# Design review: a nanobody against ribosomal protein bS6

The target is small ribosomal subunit protein bS6 from Eubacteriales.

Target sequence: MRSYETLFVLKPDLDEETTVAAVDKIAELIQQVKGTVEQVSRWGKKRLAYEIQDFREGYYTLILFQGLPETVKELDRVMRLSDGVLRHTIVRRDAD

Starting nanobody, numbered sequentially rather than by an antibody scheme: QVQLQESGGGLVQAGDSLRLSCAASGRTISSLAMGWFRQAPGKEREFVAASARRTYYADSVKGRFTISRNNAKNTVYLQMNSLKPEDTAVYYCVASDEFIAIALSYEELVDYWGQGTQVTVSS

Here is the predicted structure of the unmutated complex.
């Protein structure tokens, strides 16, 4: 198990209930693929540095988690295929 | 309030190395995510490298560039090896109050910008 961070940006035109559900689904996916969610931080709507899919803002969420290489691979794959995810980044946090 | 001052830019040949320095003031860099962006003529700013508990690099510079810190001098460095003409850009030192390197990969999450230093790589 290693420590990871993922920052992802959701479409800003979702209502609050739908946004919460989308974040929860990503957190559930991490756990389904042998990960452990440590923290979910909702940074909220922010202006994008550049327009993505005709959106000028997005909903930013940071998740800190532990997982295996397979955890990260599946998370990356699912987020690439998710219509509601405008952008995502996954990085390994561990190591000294 | 954090102020960032870059130095070390210049004109070099393809294949050369160059080291950029970024002196920080106002706060110790031990509590900041520190990094570098660059902007080539006519292009958008792009992420280059970030340092917090770990380092993170753009794919285009991975293996050629190294970010490092000297906390005693409150300074961050970017060692650029095997330079290519496409590395030509204004290089900006950047910092974030969040001690999370991933935040610096998003331009809109950068809290502090330096003035930039020009790096030109001729073929």
């Amino acid at each position: 198990m290693r420590s990871y961070e993922t920052l992802f940006v959701l479409k800003p035109d979702l209502d609050e209930e739908t946004t919460v559900a989308a974040v929860d689904k990503i957190a559930e996916l991490i756990q389904q693929v042998k990960g452990t969610v440590e923290q979910v931080s909702r940074w909220g709507k922010k202006r994008l540095a550049y327009e993505i899919q005709d959106f000028r803002e997005g909903y930013y969420t940071l998740i800190l988690f532990q997982g295996l290489p397979e955890t990260v691979k599946e998370l990356d794959r699912v987020m690439r295929l998710s219509d509601g995810v405008l952008r995502h980044t996954i990085v390994r946090r561990d190591a000294d | 309030q954090v102020q960032l001052q870059e130095s070390g830019g210049g004109l070099v040949q393809a294949g050369d190395s160059l080291r950029l320095s970024c002196a920080a003031s106002g706060r110790t860099i031990s509590s900041l995510a520190m990094g570098w962006f660059r902007q080539a003529p006519g292009k958008e700013r792009e992420f280059v490298a970030a340092s917090a508990r770990r380092t993170y690099y753009a794919d285009s510079v991975k293996g050629r560039f190294t970010i490092s810190r000297n906390n005693a001098k409150n300074t961050v460095y970017l060692q650029m090896n095997s330079l290519k003409p496409e590395d030509t850009a204004v290089y900006y030192c950047v910092a974030s109050d969040e001690f999370i390197a991933i935040a610096l990969s998003y331009e809109e999450l950068v809290d502090y910008w330096g003035q930039g230093t020009q790096v030109t790589v001729s073929s």

Every structure and binding outcome here is a computed prediction, not a measurement.

## 1. Y to H at position 56

The Y to H substitution at position 56, in CDR2, is predicted to be neutral for affinity. Either ring rests against target V91, which suggests that this contact does not specifically need tyrosine. Binder I100 also picks up a contact with target E5, to no evident benefit. The starting design remains the running best.

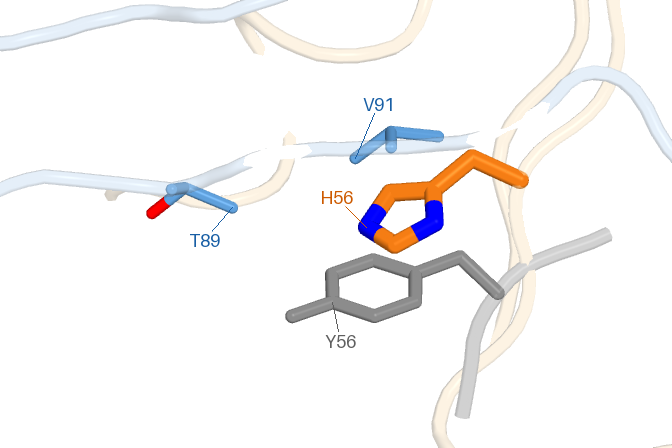
Y to H at position 56 beside target T89 and V91, with the old side chain gray, the new one orange and target residues blue. Dashes in these pictures mark polar contacts in a single prediction; the text follows the consensus of the predictions, so the two can differ.

## 2. R to E at position 54 and Y to L at position 106

The binder bearing R to E at position 54 and Y to L at position 106 falls far short of the running best in the prediction. Beforehand, R54 in CDR2 lies against target R93. Y106 in CDR3 sits among target L7, Y60, R87 and T89, hydrogen bonding to T89 and the backbone of L7.

The variant cannot be placed reliably on the target. Leucine lacks tyrosine's ring and hydroxyl, a plausible cause, but the two substitutions cannot be judged separately. Neither is kept.

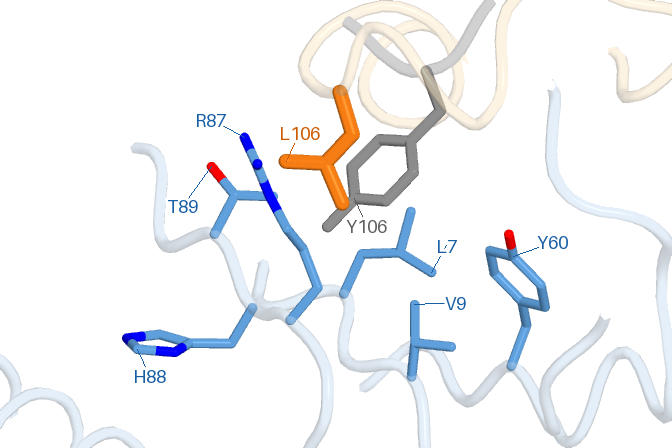
Y to L at position 106, with target L7, Y60, R87 and T89.

## 3. Y to M at position 106

With Y to M at position 106 alone, the modelled variant seems to bind less strongly than the running best. Methionine still reaches target L7, Y60 and R87 and adds V9, but it loses contact with T89 and makes none of the tyrosine's hydrogen bonds. Hydrophobic filling apparently meets only part of this site's needs, so Y106 stays.

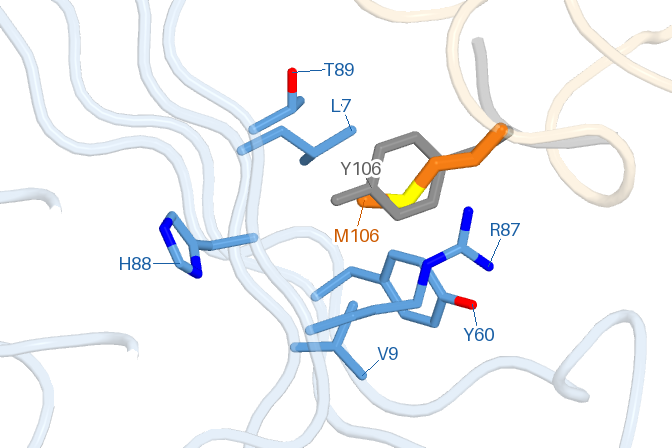
Y to M at position 106, with target L7, V9, Y60, R87 and T89.

## 4. I to E at position 102 and S to G at position 105

According to the structural model, I to E at position 102 with S to G at position 105 decreases binding. In the running best, CDR3 residue I102 lies across target strand residues E5, T6, L7, T89 and V91, while binder S105 only grazes target R87.

No dependable binding geometry emerges for the variant. Glutamate would bring a negative charge to a partly hydrophobic patch beside target E5, and glycine could loosen the loop. Either may contribute, and both are dropped.

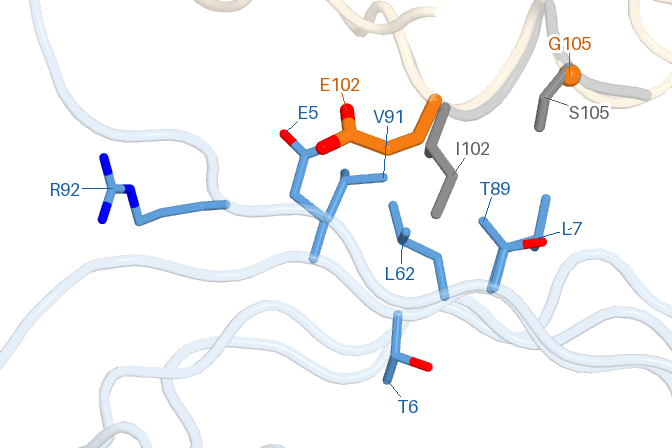
I to E at position 102 and S to G at position 105, overlaid on the earlier pose near target E5, L7, T89 and V91.

## 5. E to N at position 108

A CDR3 substitution, E to N at position 108, greatly weakens predicted binding. Binder E108 extends along target L48, A49 and Y60 and hydrogen bonds to Y60. The variant's placement is too uncertain to assign contacts. Asparagine is shorter and uncharged, so it may be unable to reproduce that combination of packing and bonding. E108 is retained.

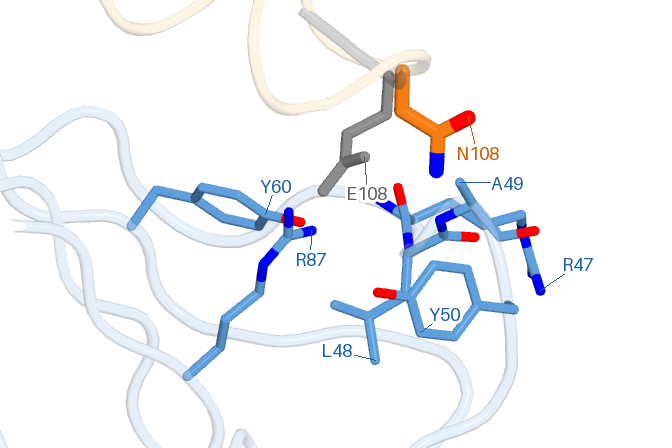
E to N at position 108, overlaid on the earlier pose near target L48, A49 and Y60.

## 6. R to V at position 53 and L to M at position 109

Together, R to V at position 53 and L to M at position 109 reduce predicted affinity. Valine removes a positive CDR2 charge from the vicinity of target R93 but makes no consistent contact itself. In CDR3, L109 touches target W43, K46 and Y60, whereas methionine loses Y60.

Elsewhere, binder R54 now lies near target R93, so a like-charge pairing persists, and binder Y106 gains a hydrogen bond to the backbone of target T89. The lost packing may explain the decline, although neither substitution is isolated. The running best is unchanged.

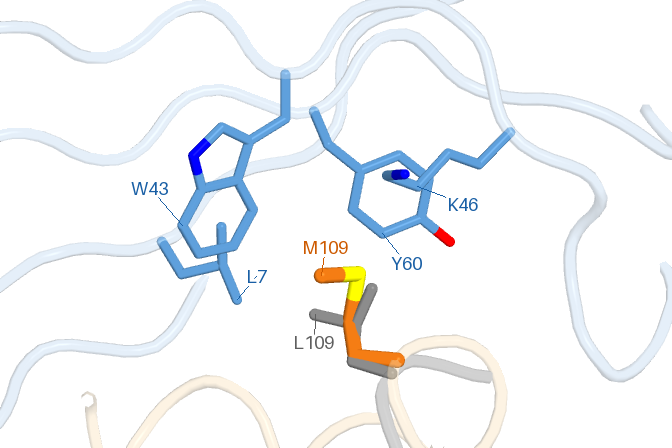
L to M at position 109, with target L7, W43, K46 and Y60.

## 7. R to Y at position 54 and E to W at position 108

The binder bearing R to Y at position 54 and E to W at position 108 is predicted to underperform the running best by a wide margin. The original residues meet target R93 and the target's L48, A49 and Y60 patch respectively, and the variant yields no trustworthy complex. Tryptophan is bulky and cannot accept a hydrogen bond as glutamate does, which fits the sensitivity of position 108 in variant 5. The new tyrosine may share the blame, and neither is kept.

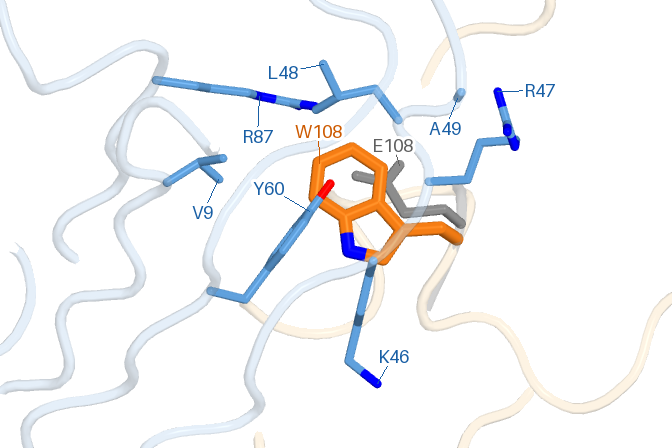
E to W at position 108, overlaid on the earlier pose near target L48, A49, Y60 and R87.

## 8. Y to Q at position 106

With Y to Q at position 106, the variant appears in the prediction to bind far less strongly than the running best. Tyrosine's contacts with target L7, Y60, R87 and T89 give way to an unresolved binding mode. Glutamine can form hydrogen bonds, yet it costs more than methionine did. The likely lesson is that this site needs a broad nonpolar surface as well as a polar tip. Y106 stays.

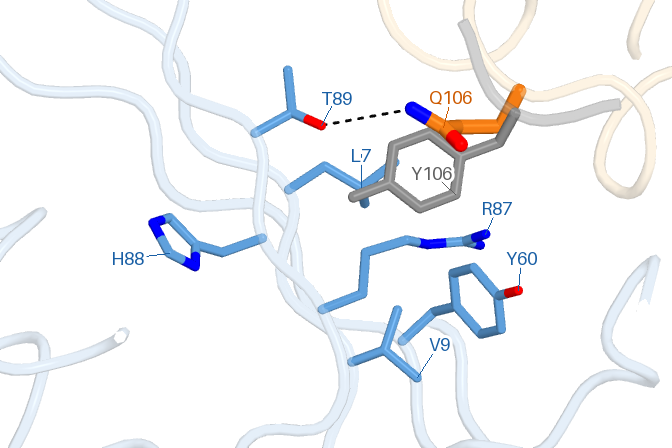
Y to Q at position 106, with target L7, Y60, R87 and T89.

## 9. R to Q at position 54 and E to K at position 98

According to the structural model, R to Q at position 54 with E to K at position 98 increases binding. Glutamine keeps the contact with target R93 without setting a positive charge against it. In CDR3, E98 has no stable partner, whereas lysine lies against target W43, though close to the like charge of target K46.

Reduced repulsion at position 54 and new packing at position 98 are both plausible, and this variant does not distinguish them. Both enter the running best.

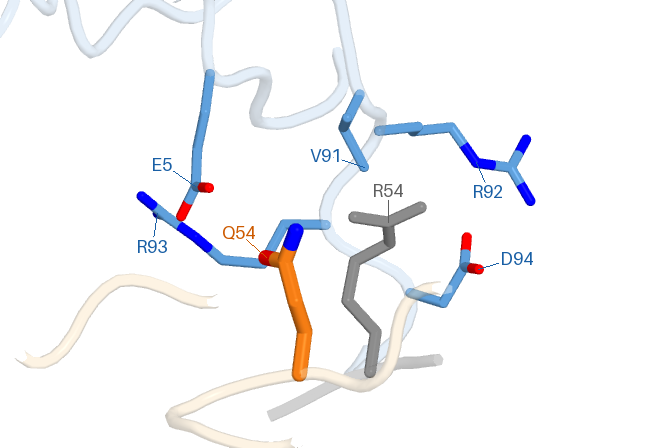
R to Q at position 54, with target E5, V91, R93 and D94.

## 10. E to L at position 107

In CDR3, E to L at position 107 strengthens predicted binding. Glutamate hardly reaches target loop residue A49, while leucine settles against it. A nonpolar side chain probably suits alanine's methyl group better than a carboxylate, which prefers to stay hydrated. L107 is carried forward with Q54 and K98.

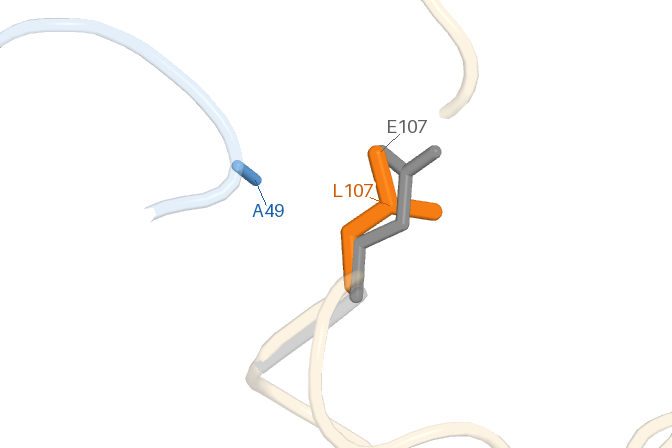
E to L at position 107, with target A49.

## 11. K to F at position 98 and I to S at position 102

Combining K to F at position 98 with I to S at position 102 reduces computed affinity. Phenylalanine preserves the contact with target W43 and removes the charge near target K46. Serine hydrogen bonds to target E5 through its side chain and backbone, but gives up isoleucine's packing against target T6, L7, T89 and V91.

That lost packing is the likelier cause, although the paired substitution leaves this unproven. K98 and I102 remain.

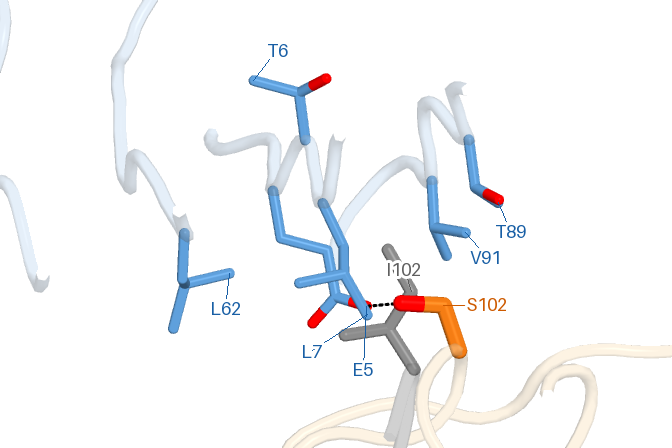
I to S at position 102, with target E5, T6, L7, T89 and V91.

## 12. S to G at position 105

The binder bearing S to G at position 105 alone performs far below the running best in the prediction. Serine only brushes target R87, yet the glycine variant has no well-defined placement. The contacts do not explain so large a loss. Glycine's flexibility may unsettle the stretch of CDR3 that presents Y106. S105 is retained.

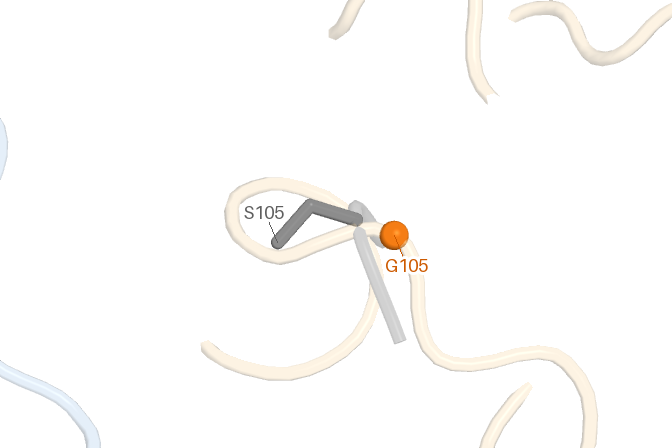
S to G at position 105, overlaid on the earlier pose, with no target residue near enough to draw.

## 13. S to V at position 105

With S to V at position 105, the modelled variant seems to bind less strongly than the running best. A marginal contact with target R87 is exchanged for an equally marginal one with target T89, which again explains little. Since flexible glycine and branched valine both lose ground, serine may support the loop's local shape. It stays.

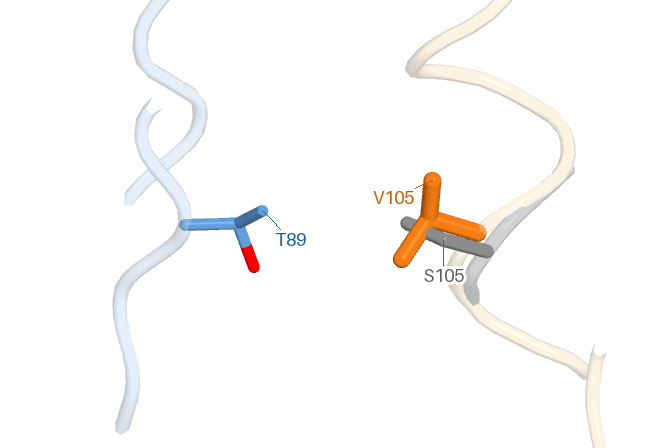
S to V at position 105, with target T89.

## 14. E to S at position 108

According to the structural model, E to S at position 108 sharply decreases binding. Serine still touches target L48 and hydrogen bonds to target Y60, and it adds a bond to the backbone of target R47. However, the packing against target A49 and Y60 disappears.

Taken with the asparagine result, this suggests that hydrogen bonding alone is insufficient and that glutamate's length, charge or both matter. E108 is kept.

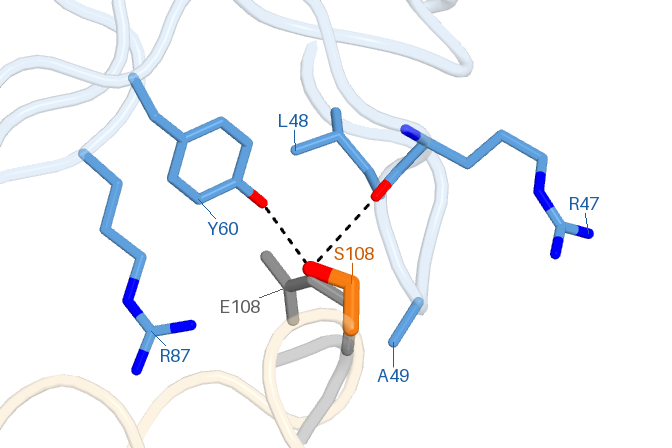
E to S at position 108, with target R47, L48, A49 and Y60.

## 15. I to T at position 100

Within CDR3, I to T at position 100 strengthens predicted binding. Isoleucine rests against target E5, W43 and L62. Threonine gives up W43, keeps L62 and forms a hydrogen bond to E5. Binder R53 also gains a salt bridge to target E5 and packing against target R93.

Threonine's hydroxyl and methyl groups seem well matched to this boundary between charged and nonpolar surface, and its smaller size may let R53 approach. T100 joins the running best.

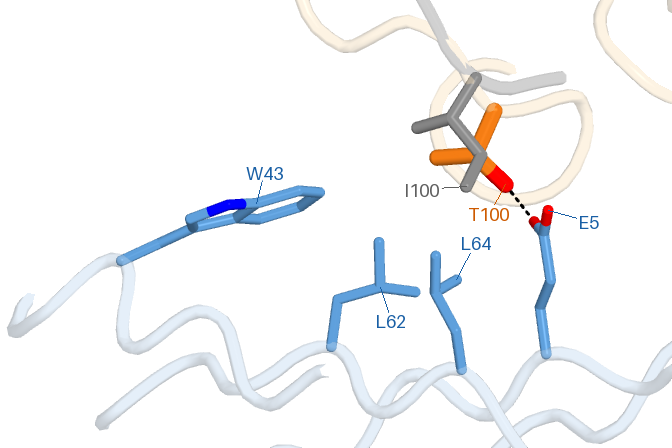
I to T at position 100, with target E5, W43, L62 and L64.

## 16. Q to R at position 54

The Q to R substitution at position 54, which restores the starting residue, reduces predicted affinity. In the running best, Q54 now hydrogen bonds to target E5 and lies against target V91 and R93. Arginine touches all of these, reaches target D94 and bonds to the backbone of target R92, but loses the hydrogen bond to E5.

Binder R53 also loses its packing against target R93, as does binder I102 against target E5. A larger, positive side chain appears to disturb its neighbours more than its added contacts repay. Q54 stays.

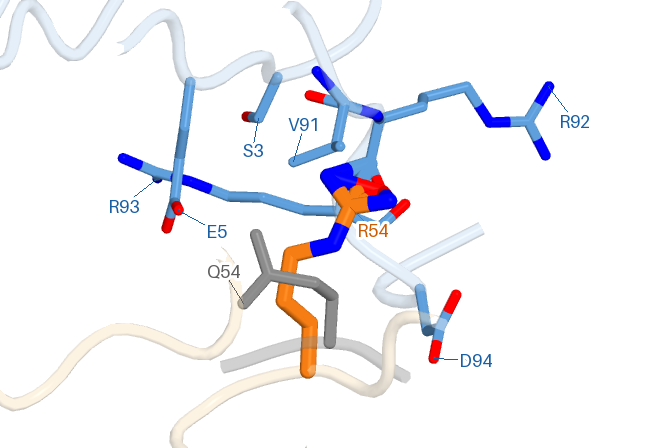
Q to R at position 54, with target E5, V91, R92, R93 and D94.

## 17. Q to K at position 54

The binder bearing Q to K at position 54 is predicted to underperform the running best severely. Lysine retains contact with target R93 but loses target V91 and the hydrogen bond to target E5. The effect spreads through CDR2: binder R53 loses its salt bridge to target E5 and its packing against R93, and binder T55 loses its backbone hydrogen bond to target D94.

As with arginine, an extra positive charge beside binder R53 and target R93 probably disrupts this polar network. Q54 is retained.

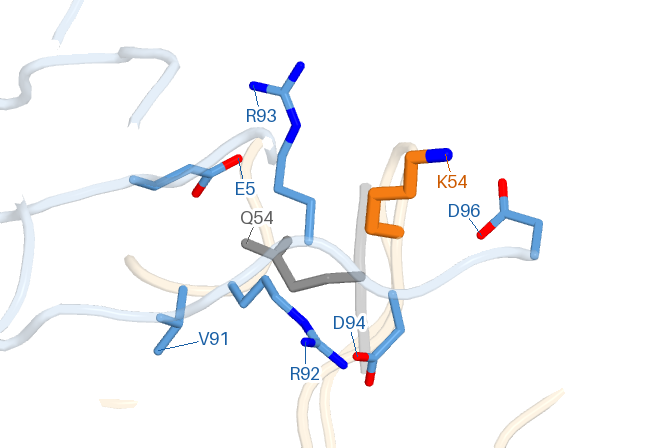
Q to K at position 54, with target E5, V91, R93 and D94.

## The resulting design

The overall best is variant 15, which carries R to Q at position 54, E to K at position 98, I to T at position 100 and E to L at position 107. It is predicted to bind far better than the starting design, and its interface is modelled with confidence.

Final sequence: QVQLQESGGGLVQAGDSLRLSCAASGRTISSLAMGWFRQAPGKEREFVAASARQTYYADSVKGRFTISRNNAKNTVYLQMNSLKPEDTAVYYCVASDKFTAIALSYLELVDYWGQGTQVTVSS

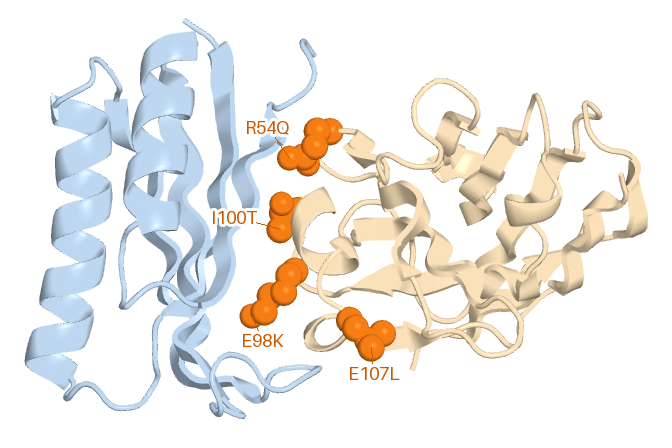
The whole final complex, with the target pale blue, the binder pale orange and side chains that differ from the start as orange spheres.

## What this target wants from a binder

The predictions favor a CDR3 that covers the target's strands with nonpolar surface and well-placed hydrogen bonds. Binder Y106 supplies both around target L7 and T89, and binder E108 combines packing and bonding at target Y60. Isoleucine appears to suit position 102, over target L7 and V91, as does leucine at position 109, although both are tested only in paired substitutions. Leucine at position 107 suits target A49, and serine is preferred at position 105, where the final model shows a backbone hydrogen bond to target R87.

Around target E5, R93 and D94, the predictions favor a polar network. Binder T100 and Q54 offer neutral hydrogen-bonding groups to E5, binder R53 provides its salt bridge, and binder T55 engages D94. Binder K98 adds contact with target W43, but its separate value is unknown.

The substitutions to avoid, on these predictions, are a positive charge at position 54, a nonaromatic residue at 106, a shorter neutral residue at 108, glycine or valine at 105, and probably a polar residue at 102. New hydrogen bonds seem to help when the surrounding contacts largely survive, and not when they come at the cost of central packing.